User: The target is a VOC family protein.

Target sequence: MANRYITCFSAGDRQGGRRMLRLKGLTINSDDCEGSAAFWSSALGYQRRDLWDPYIGLRDPQGNDPLLTIQKSGPESVNRVHLDLYSDDPDSEADRLVTLGATKLRRFEEGDTYWWVLTDPKGNEFCIIASTGPDRRV

Starting minibinder sequence: QKLSKEELEANLSSFRIIILWMSDFFDENPGLDLKDLSPEEFAAYFGGETFEEMKERHKKVMEQMAQ

The predicted pose of the binder on its target:
């Protein structure tokens, strides 16, 4: 008589910890922000949220997907995509990604948080941002 | 003063990050919007600048990019 206890699902309905590196945002640079927002909101079924002109946020209404931000850019930056990742320890993750072929560009601090700017092996820029911890966001 | 290419892109990352923080904040606090925050609250919540200071910094960055 082997009644397997299925409660591992109840104990693990949510992962007990966070992933080391989480995709939280994507930014599309556009020289036609309204046109890009119209396309992507229609394509993905996202809700538009205008937090700060000229930025247009496109939000998954279910809260599952990363924020998609449309950012005004110059002609040289048209169609560039930028990834924003969260980590509890961006310093450690930046070091790990260097072993995978990333290059550190610069570390910044602002308020009670910090982030790294890096490039992937082909020169695409992305950020690793300190996520929630003792250094809190509101 | 003219920012290097890397410095310019770093400022753009700051603005994207602030947008991400604002989006998270308003998801966590439905019923609030930007007008409900004092300058001190905005600075405390979103990286140390008031909204007006952030907009001024952004304006200077965008002006350089347009040159």
């Amino acid at each position: 008589m082997a009644n397997r206890y299925i409660t591992c699902f109840s104990a693990g309905d949510r992962q007990g910890g966070r992933r080391m590196l989480r995709l939280k945002g994507l930014t599309i640079n556009s020289d036609d922000c309204e046109g890009s927002a119209a396309f992507w909101s229609s394509a993905l079924g996202y809700q538009r949220r205008d937090l700060w002109d000229p930025y247009i946020g496109l939000r998954d209404p279910q809260g599952n997907d990363p924020l998609l931000t449309i950012q005004k850019s110059g002609p040289e930056s048209v169609n560039r995509v930028h990834l924003d990742l969260y980590s509890d320890d961006p310093d450690s993750e930046a070091d790990r990604l260097v072993t995978l072929g990333a290059t550190k560009l610069r570390r910044f601090e602002e308020g009670d948080t910090y982030w790294w700017v890096l490039t992937d092996p082909k020169g695409n820029e992305f950020c690793i941002i300190a996520s929630t911890g003792p250094d809190r966001r509101v | 003063q003219k920012l290097s290419k890397e410095e310019l892109e770093a400022n753009l990352s700051s603005f994207r990050i602030i947008i991400l923080w604002m989006s998270d904040f308003f998801d966590e606090n439905p019923g609030l919007d930007l007008k409900d925050l004092s300058p001190e609250e905005f600075a405390a919540y979103f990286g140390g600048e008031t909204f007006e200071e952030m907009k001024e910094r952004h304006k200077k960055v965008m002006e350089q990019m347009a040159q």

All structures and outcomes here are computed predictions about the interface, not measurements. What happens with E7V and D24S in the binder?

Reply: The pair is predicted to be tolerated, with no clear change. Both sit in helix 1, where position 7 has no steady target contact before or after. S24 gives up the hydrogen bond from D24 to target Y86, which appears dispensable in this setting. The starting design remains the reference.

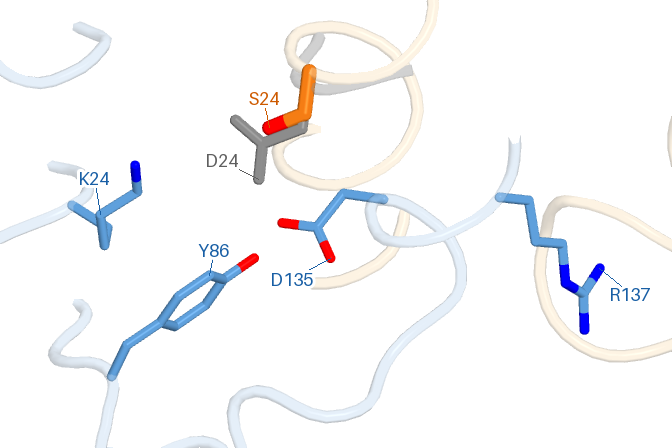
D24S is shown with the old side chain gray, the new one orange, and target K24, Y86, D135 and R137 blue. Dashes in these pictures mark polar contacts in a single prediction; the description keeps to bonds found in a majority of the models.

User: What about E9D with R16H?

Reply: This candidate is predicted to be damaging and is dropped. In the reference, binder E9 lies near the like-charged target E125, while binder R16 contacts target T27 and hydrogen-bonds to H82. The candidate has no reliable pose. Histidine may lack arginine's reach, but neither helix 1 replacement can be blamed alone.

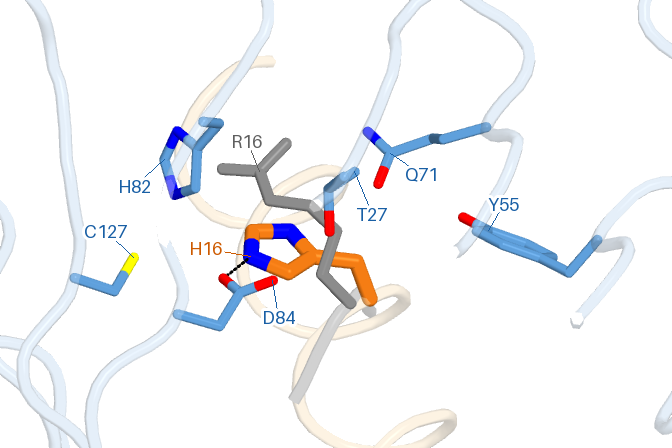
R16H appears with target T27, Q71, H82 and D84.

User: How does I19M fare?

Reply: It is predicted to be tolerated, leaving the reference unchanged. From helix 1, methionine rests against target L51, W52 and Y55 just as isoleucine does, consistent with one hydrophobic side chain standing in for another. Binder H58 loses its hydrogen bond to target Y55 without evident cost.

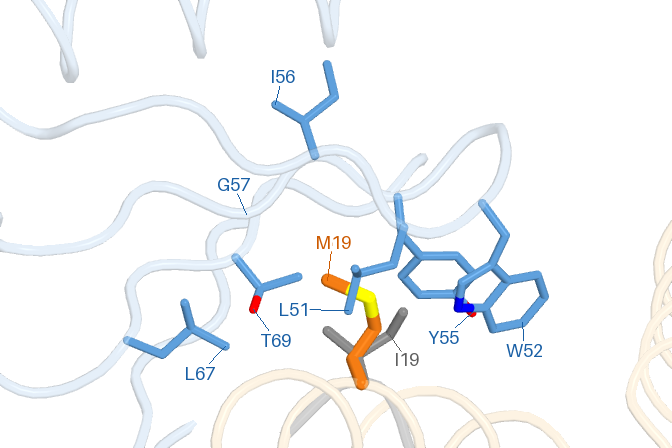
I19M is shown beside target L51, W52 and Y55.

User: And F51K?

Reply: The prediction is neutral, so the reference stays. In helix 3, F51 lies against target W52, whereas lysine finds no steady partner. Binder S23 and D27 also lose polar contacts with target R49, while binder E9 gains a salt bridge to target R106. These changes may offset each other.

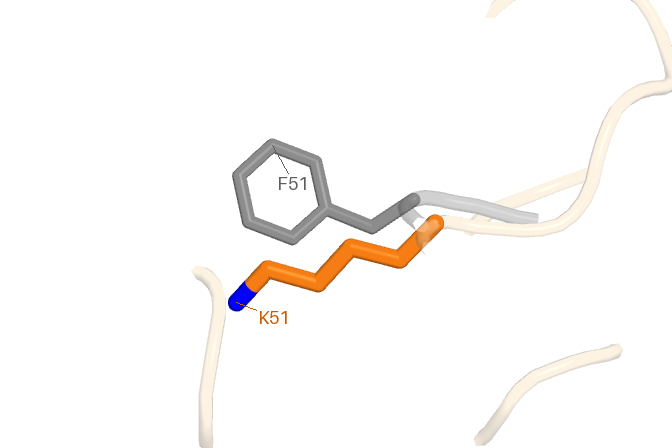
F51K is shown with the old binder overlaid on the new pose.

User: What does E9K do?

Reply: This replacement is predicted to be tolerated, with no gain to carry forward. Reversing the charge turns a like-charge encounter with target E125 into a salt bridge. That looks attractive, but water competes for charged groups, which may explain the lack of benefit.

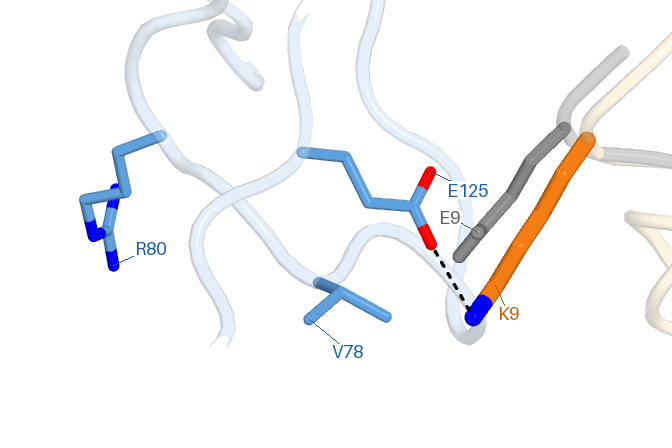
E9K appears with target V78, R80 and E125.

User: What about I19L?

Reply: I19L is predicted to be advantageous and becomes the reference. Leucine keeps target W52 and Y55 but exchanges L51 for T69, and the pose shifts. Binder S13 now meets target F108, binder I18 meets target W52, and binder E9 pairs with target R106, although binder S14 and F15 lose contacts. Moving the side chain's branch farther from the backbone may let helix 1 settle better against the target's strands.

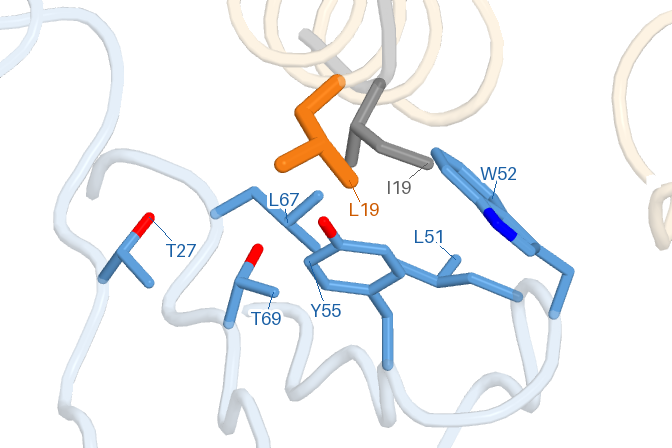
I19L is shown among target L51, W52, Y55 and T69.

User: How does Y45R compare with that reference?

Reply: It is predicted to be damaging and is not kept. Y45, in helix 2, has no steady target contact here, and arginine only grazes target R136, R137 and V138. Elsewhere, binder L19 loses target T69 and binder L20 loses target Y86. Positive charge near the target's arginines may be unfavorable, or tyrosine may support the binder's fold.

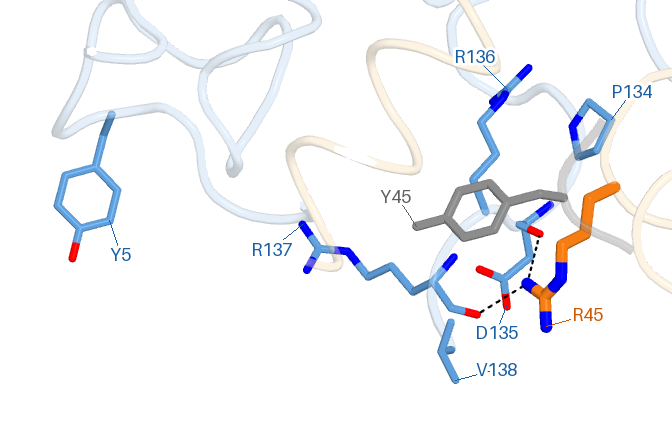
Y45R appears with target R136, R137 and V138.

User: What happens with L34H?

Reply: A damaging effect is predicted, so L34 stays. This loop leucine rests on target L51, while the more polar histidine makes no lasting contact. The pose shifts, and binder S13 loses target F108 and W115. Removing a hydrophobic contact in the loop may disturb the seating of helix 1.

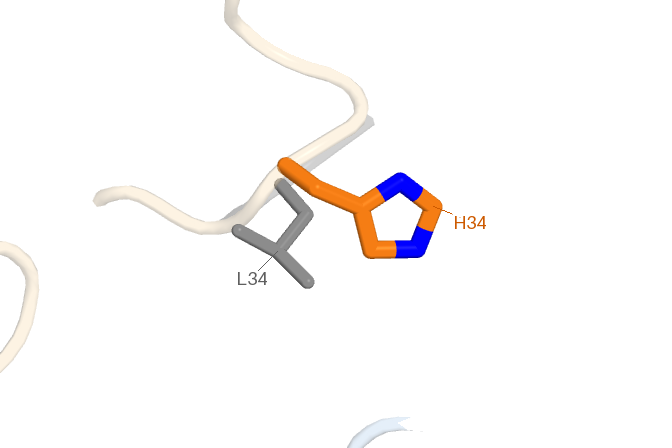
L34H is shown with the old binder superimposed on the new pose.

User: And F15M?

Reply: This candidate is predicted to be severely damaging and is discarded. F15, in helix 1, contacts target W52, and methionine touches both W52 and Y55. However, the pose moves, separating binder S13 from target F108 and binder L19 from target T69. A rigid aromatic ring may position the helix in a way that a flexible chain cannot.

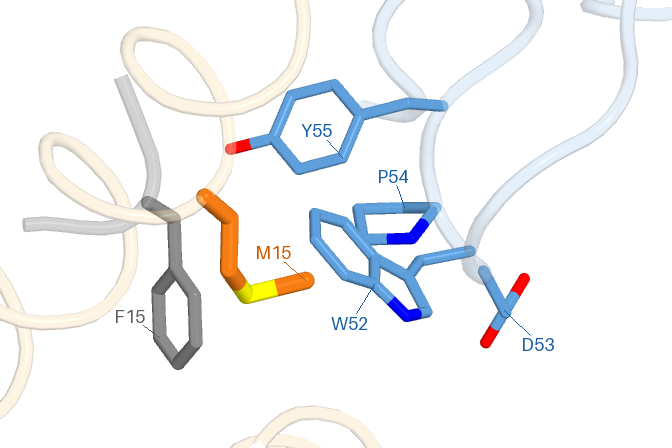
F15M is shown beside target W52, P54 and Y55.

User: What about L19P together with D24E?

Reply: Together they are predicted to be highly damaging, and neither is kept. In the reference, binder L19 contacts target W52, Y55 and T69, while binder D24 forms a salt bridge with target K24 and a hydrogen bond with Y86. No dependable pose emerges for the candidate. Proline interrupts helical hydrogen bonding and is a plausible cause, but its effect is not separated from that of D24E.

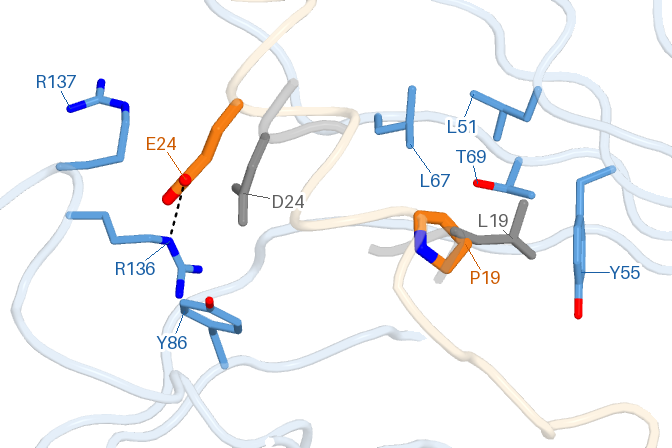
L19P and D24E appear with target Y55, T69 and Y86.

User: How does Y45L do?

Reply: It is predicted to be damaging, so the reference holds. Neither side chain steadily touches the target, so direct contacts do not explain this. Binder S13 and I18 lose contacts elsewhere. Since uncharged leucine also does poorly, a structural role for tyrosine fits better than charge repulsion alone.

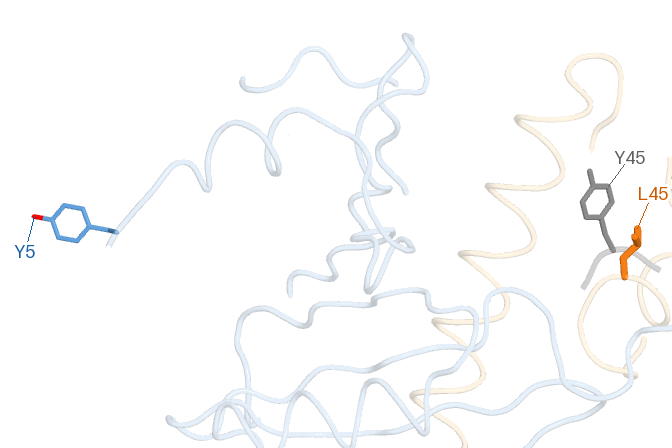
Y45L is shown with target Y5.

User: What does D27N do?

Reply: The replacement is predicted to be advantageous and joins I19L in the reference. Near the end of helix 1, D27 only brushes target K24, R59 and G63. Asparagine settles against G63 and hydrogen-bonds to the backbone of D65 in the same target loop. Its amide can donate a hydrogen bond, unlike a carboxylate, and may better suit this acidic loop. Binder S23 also gains a hydrogen bond to the backbone of target L67.

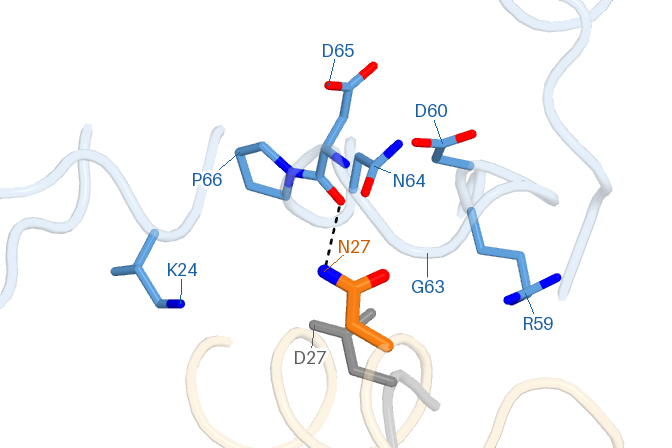
D27N appears with target R59, G63 and D65.

User: What about Y45R on this background?

Reply: Here it is predicted to be strongly damaging, and tyrosine stays. Y45 now lies against target V138, whereas arginine has no steady partner. Binder R16 also loses its hydrogen bond to target T27. Losing the V138 contact may add to the cost already seen when tyrosine is replaced.

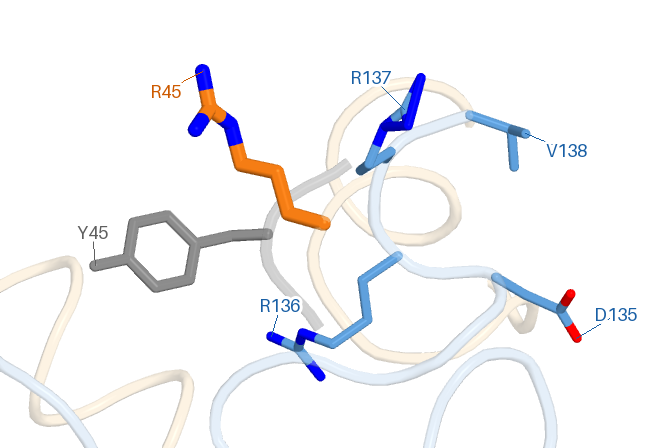
Y45R is shown near target D135, R136, R137 and V138.

User: And D24W?

Reply: A large damaging effect is predicted, so D24 is retained. Tryptophan contacts target K24, Y86 and I129 and hydrogen-bonds to the K24 backbone, but gives up aspartate's salt bridge to K24 and hydrogen bond to Y86. The pose shifts, and binder L20 loses those same residues. Since serine is tolerated in an earlier candidate, bulk may matter as well as the lost polar contacts.

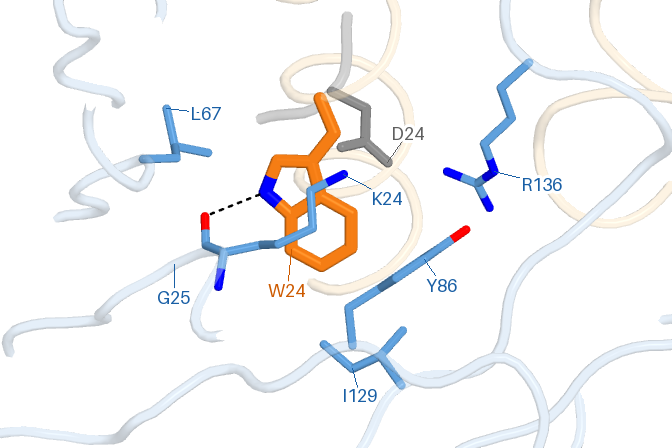
D24W appears among target K24, Y86 and I129.

User: What happens with K35D?

Reply: K35D is predicted to be advantageous and is carried into the reference. The loop lysine has no steady target contact, while aspartate forms a salt bridge with target R49. The backbone of binder N29, P30 and L32 also gains hydrogen bonds to target R59, though binder L34 leaves target L51. Complementary charge plausibly draws the loop toward these arginines.

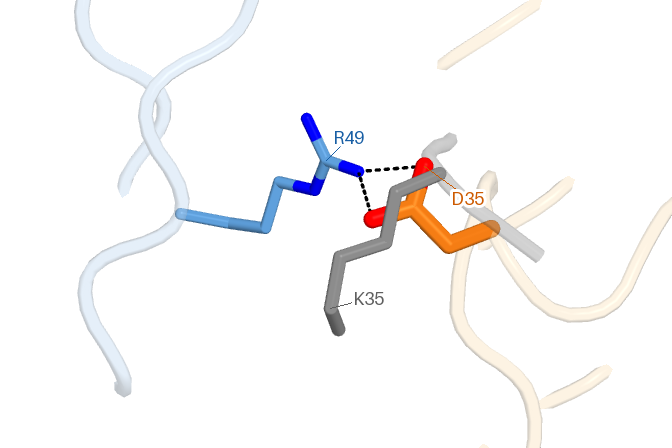
K35D is shown with target R49.

User: How about I17V with L20V?

Reply: The pair is predicted to be advantageous, and both enter the reference. In helix 1, V17 keeps isoleucine's contacts with target W115 and I129. V20 keeps target Y86 and I129 but trades K24 for D84. Binder R16 gains a hydrogen bond to target Q71 while losing its salt bridge to D84, and binder W21 reaches target T113. Smaller hydrophobic side chains may fit this surface more closely, though neither replacement can be credited alone.

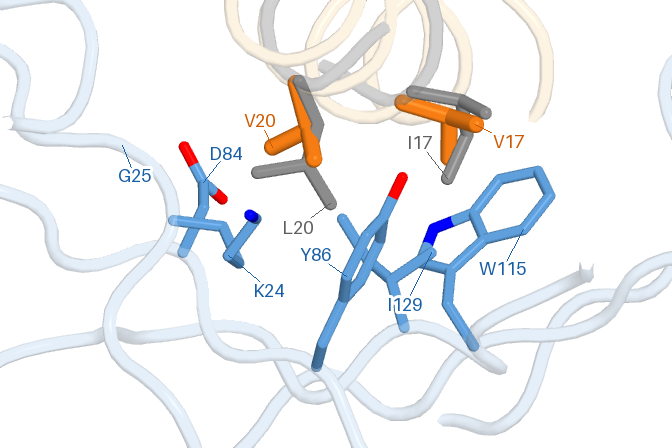
I17V and L20V appear with target D84, Y86, W115 and I129.

User: What does L19M do?

Reply: It is predicted to be damaging, so leucine stays. Methionine keeps target W52, Y55 and T69 and adds L51, yet binder R16 loses target Q71 and C127, and binder I18 loses target W52. Methionine only matches isoleucine in the earlier comparison, so leucine's advantage probably lies in its shape and how it seats the helix, more than in simply reaching T69.

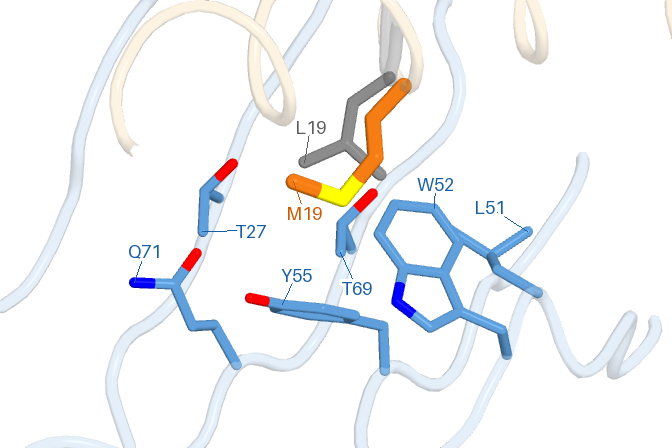
L19M is shown beside target L51, W52, Y55 and T69.

User: Which design is best overall, and what does this target want from a binder?

Reply: The best carries I17V, I19L, L20V, D27N and K35D, and is predicted to be far better than the start, with a confidently modelled interface.

Its sequence is: QKLSKEELEANLSSFRVILVWMSDFFNENPGLDLDDLSPEEFAAYFGGETFEEMKERHKKVMEQMAQ

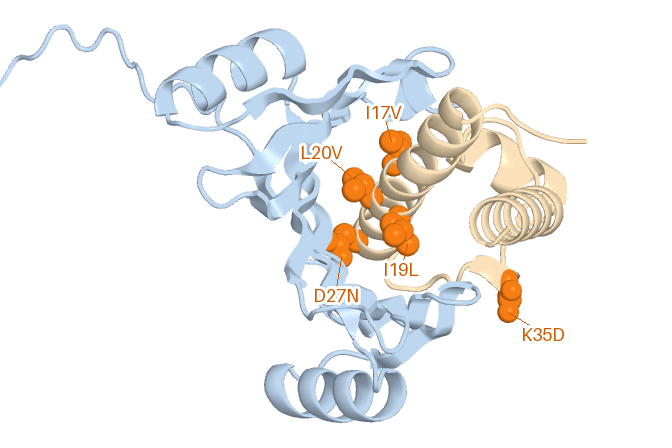
The whole final complex shows the target in pale blue, the binder in pale orange, and side chains that differ from the start as orange spheres.

The predictions favor an interface carried by helix 1, with closely fitted hydrophobic side chains. Binder position 15 prefers phenylalanine to methionine against target W52, and position 19 prefers leucine against target W52, Y55 and T69. Valines at binder positions 17 and 20, taken together, suit the surface around target Y86, W115 and I129. Helix 3 also covers target W52, although binder F51 there appears replaceable.

Around that core, the predictions favor matched polar groups: a neutral amide at binder position 27 for the backbone of target D65, and an acid at binder position 35 for target R49. The best design also retains binder R16, which hydrogen-bonds to target T27 and Q71, and binder D24, which pairs with target K24 and Y86, though neither is shown to be essential.

In the binder, the predictions argue against tryptophan at 24, histidine at 34, and arginine or leucine in place of Y45. Proline at 19 and histidine at 16 are also suspect, though each appears only alongside another replacement. An added contact or salt bridge is not enough by itself, and the favored side chains seem to be those that help the whole of helix 1 sit well.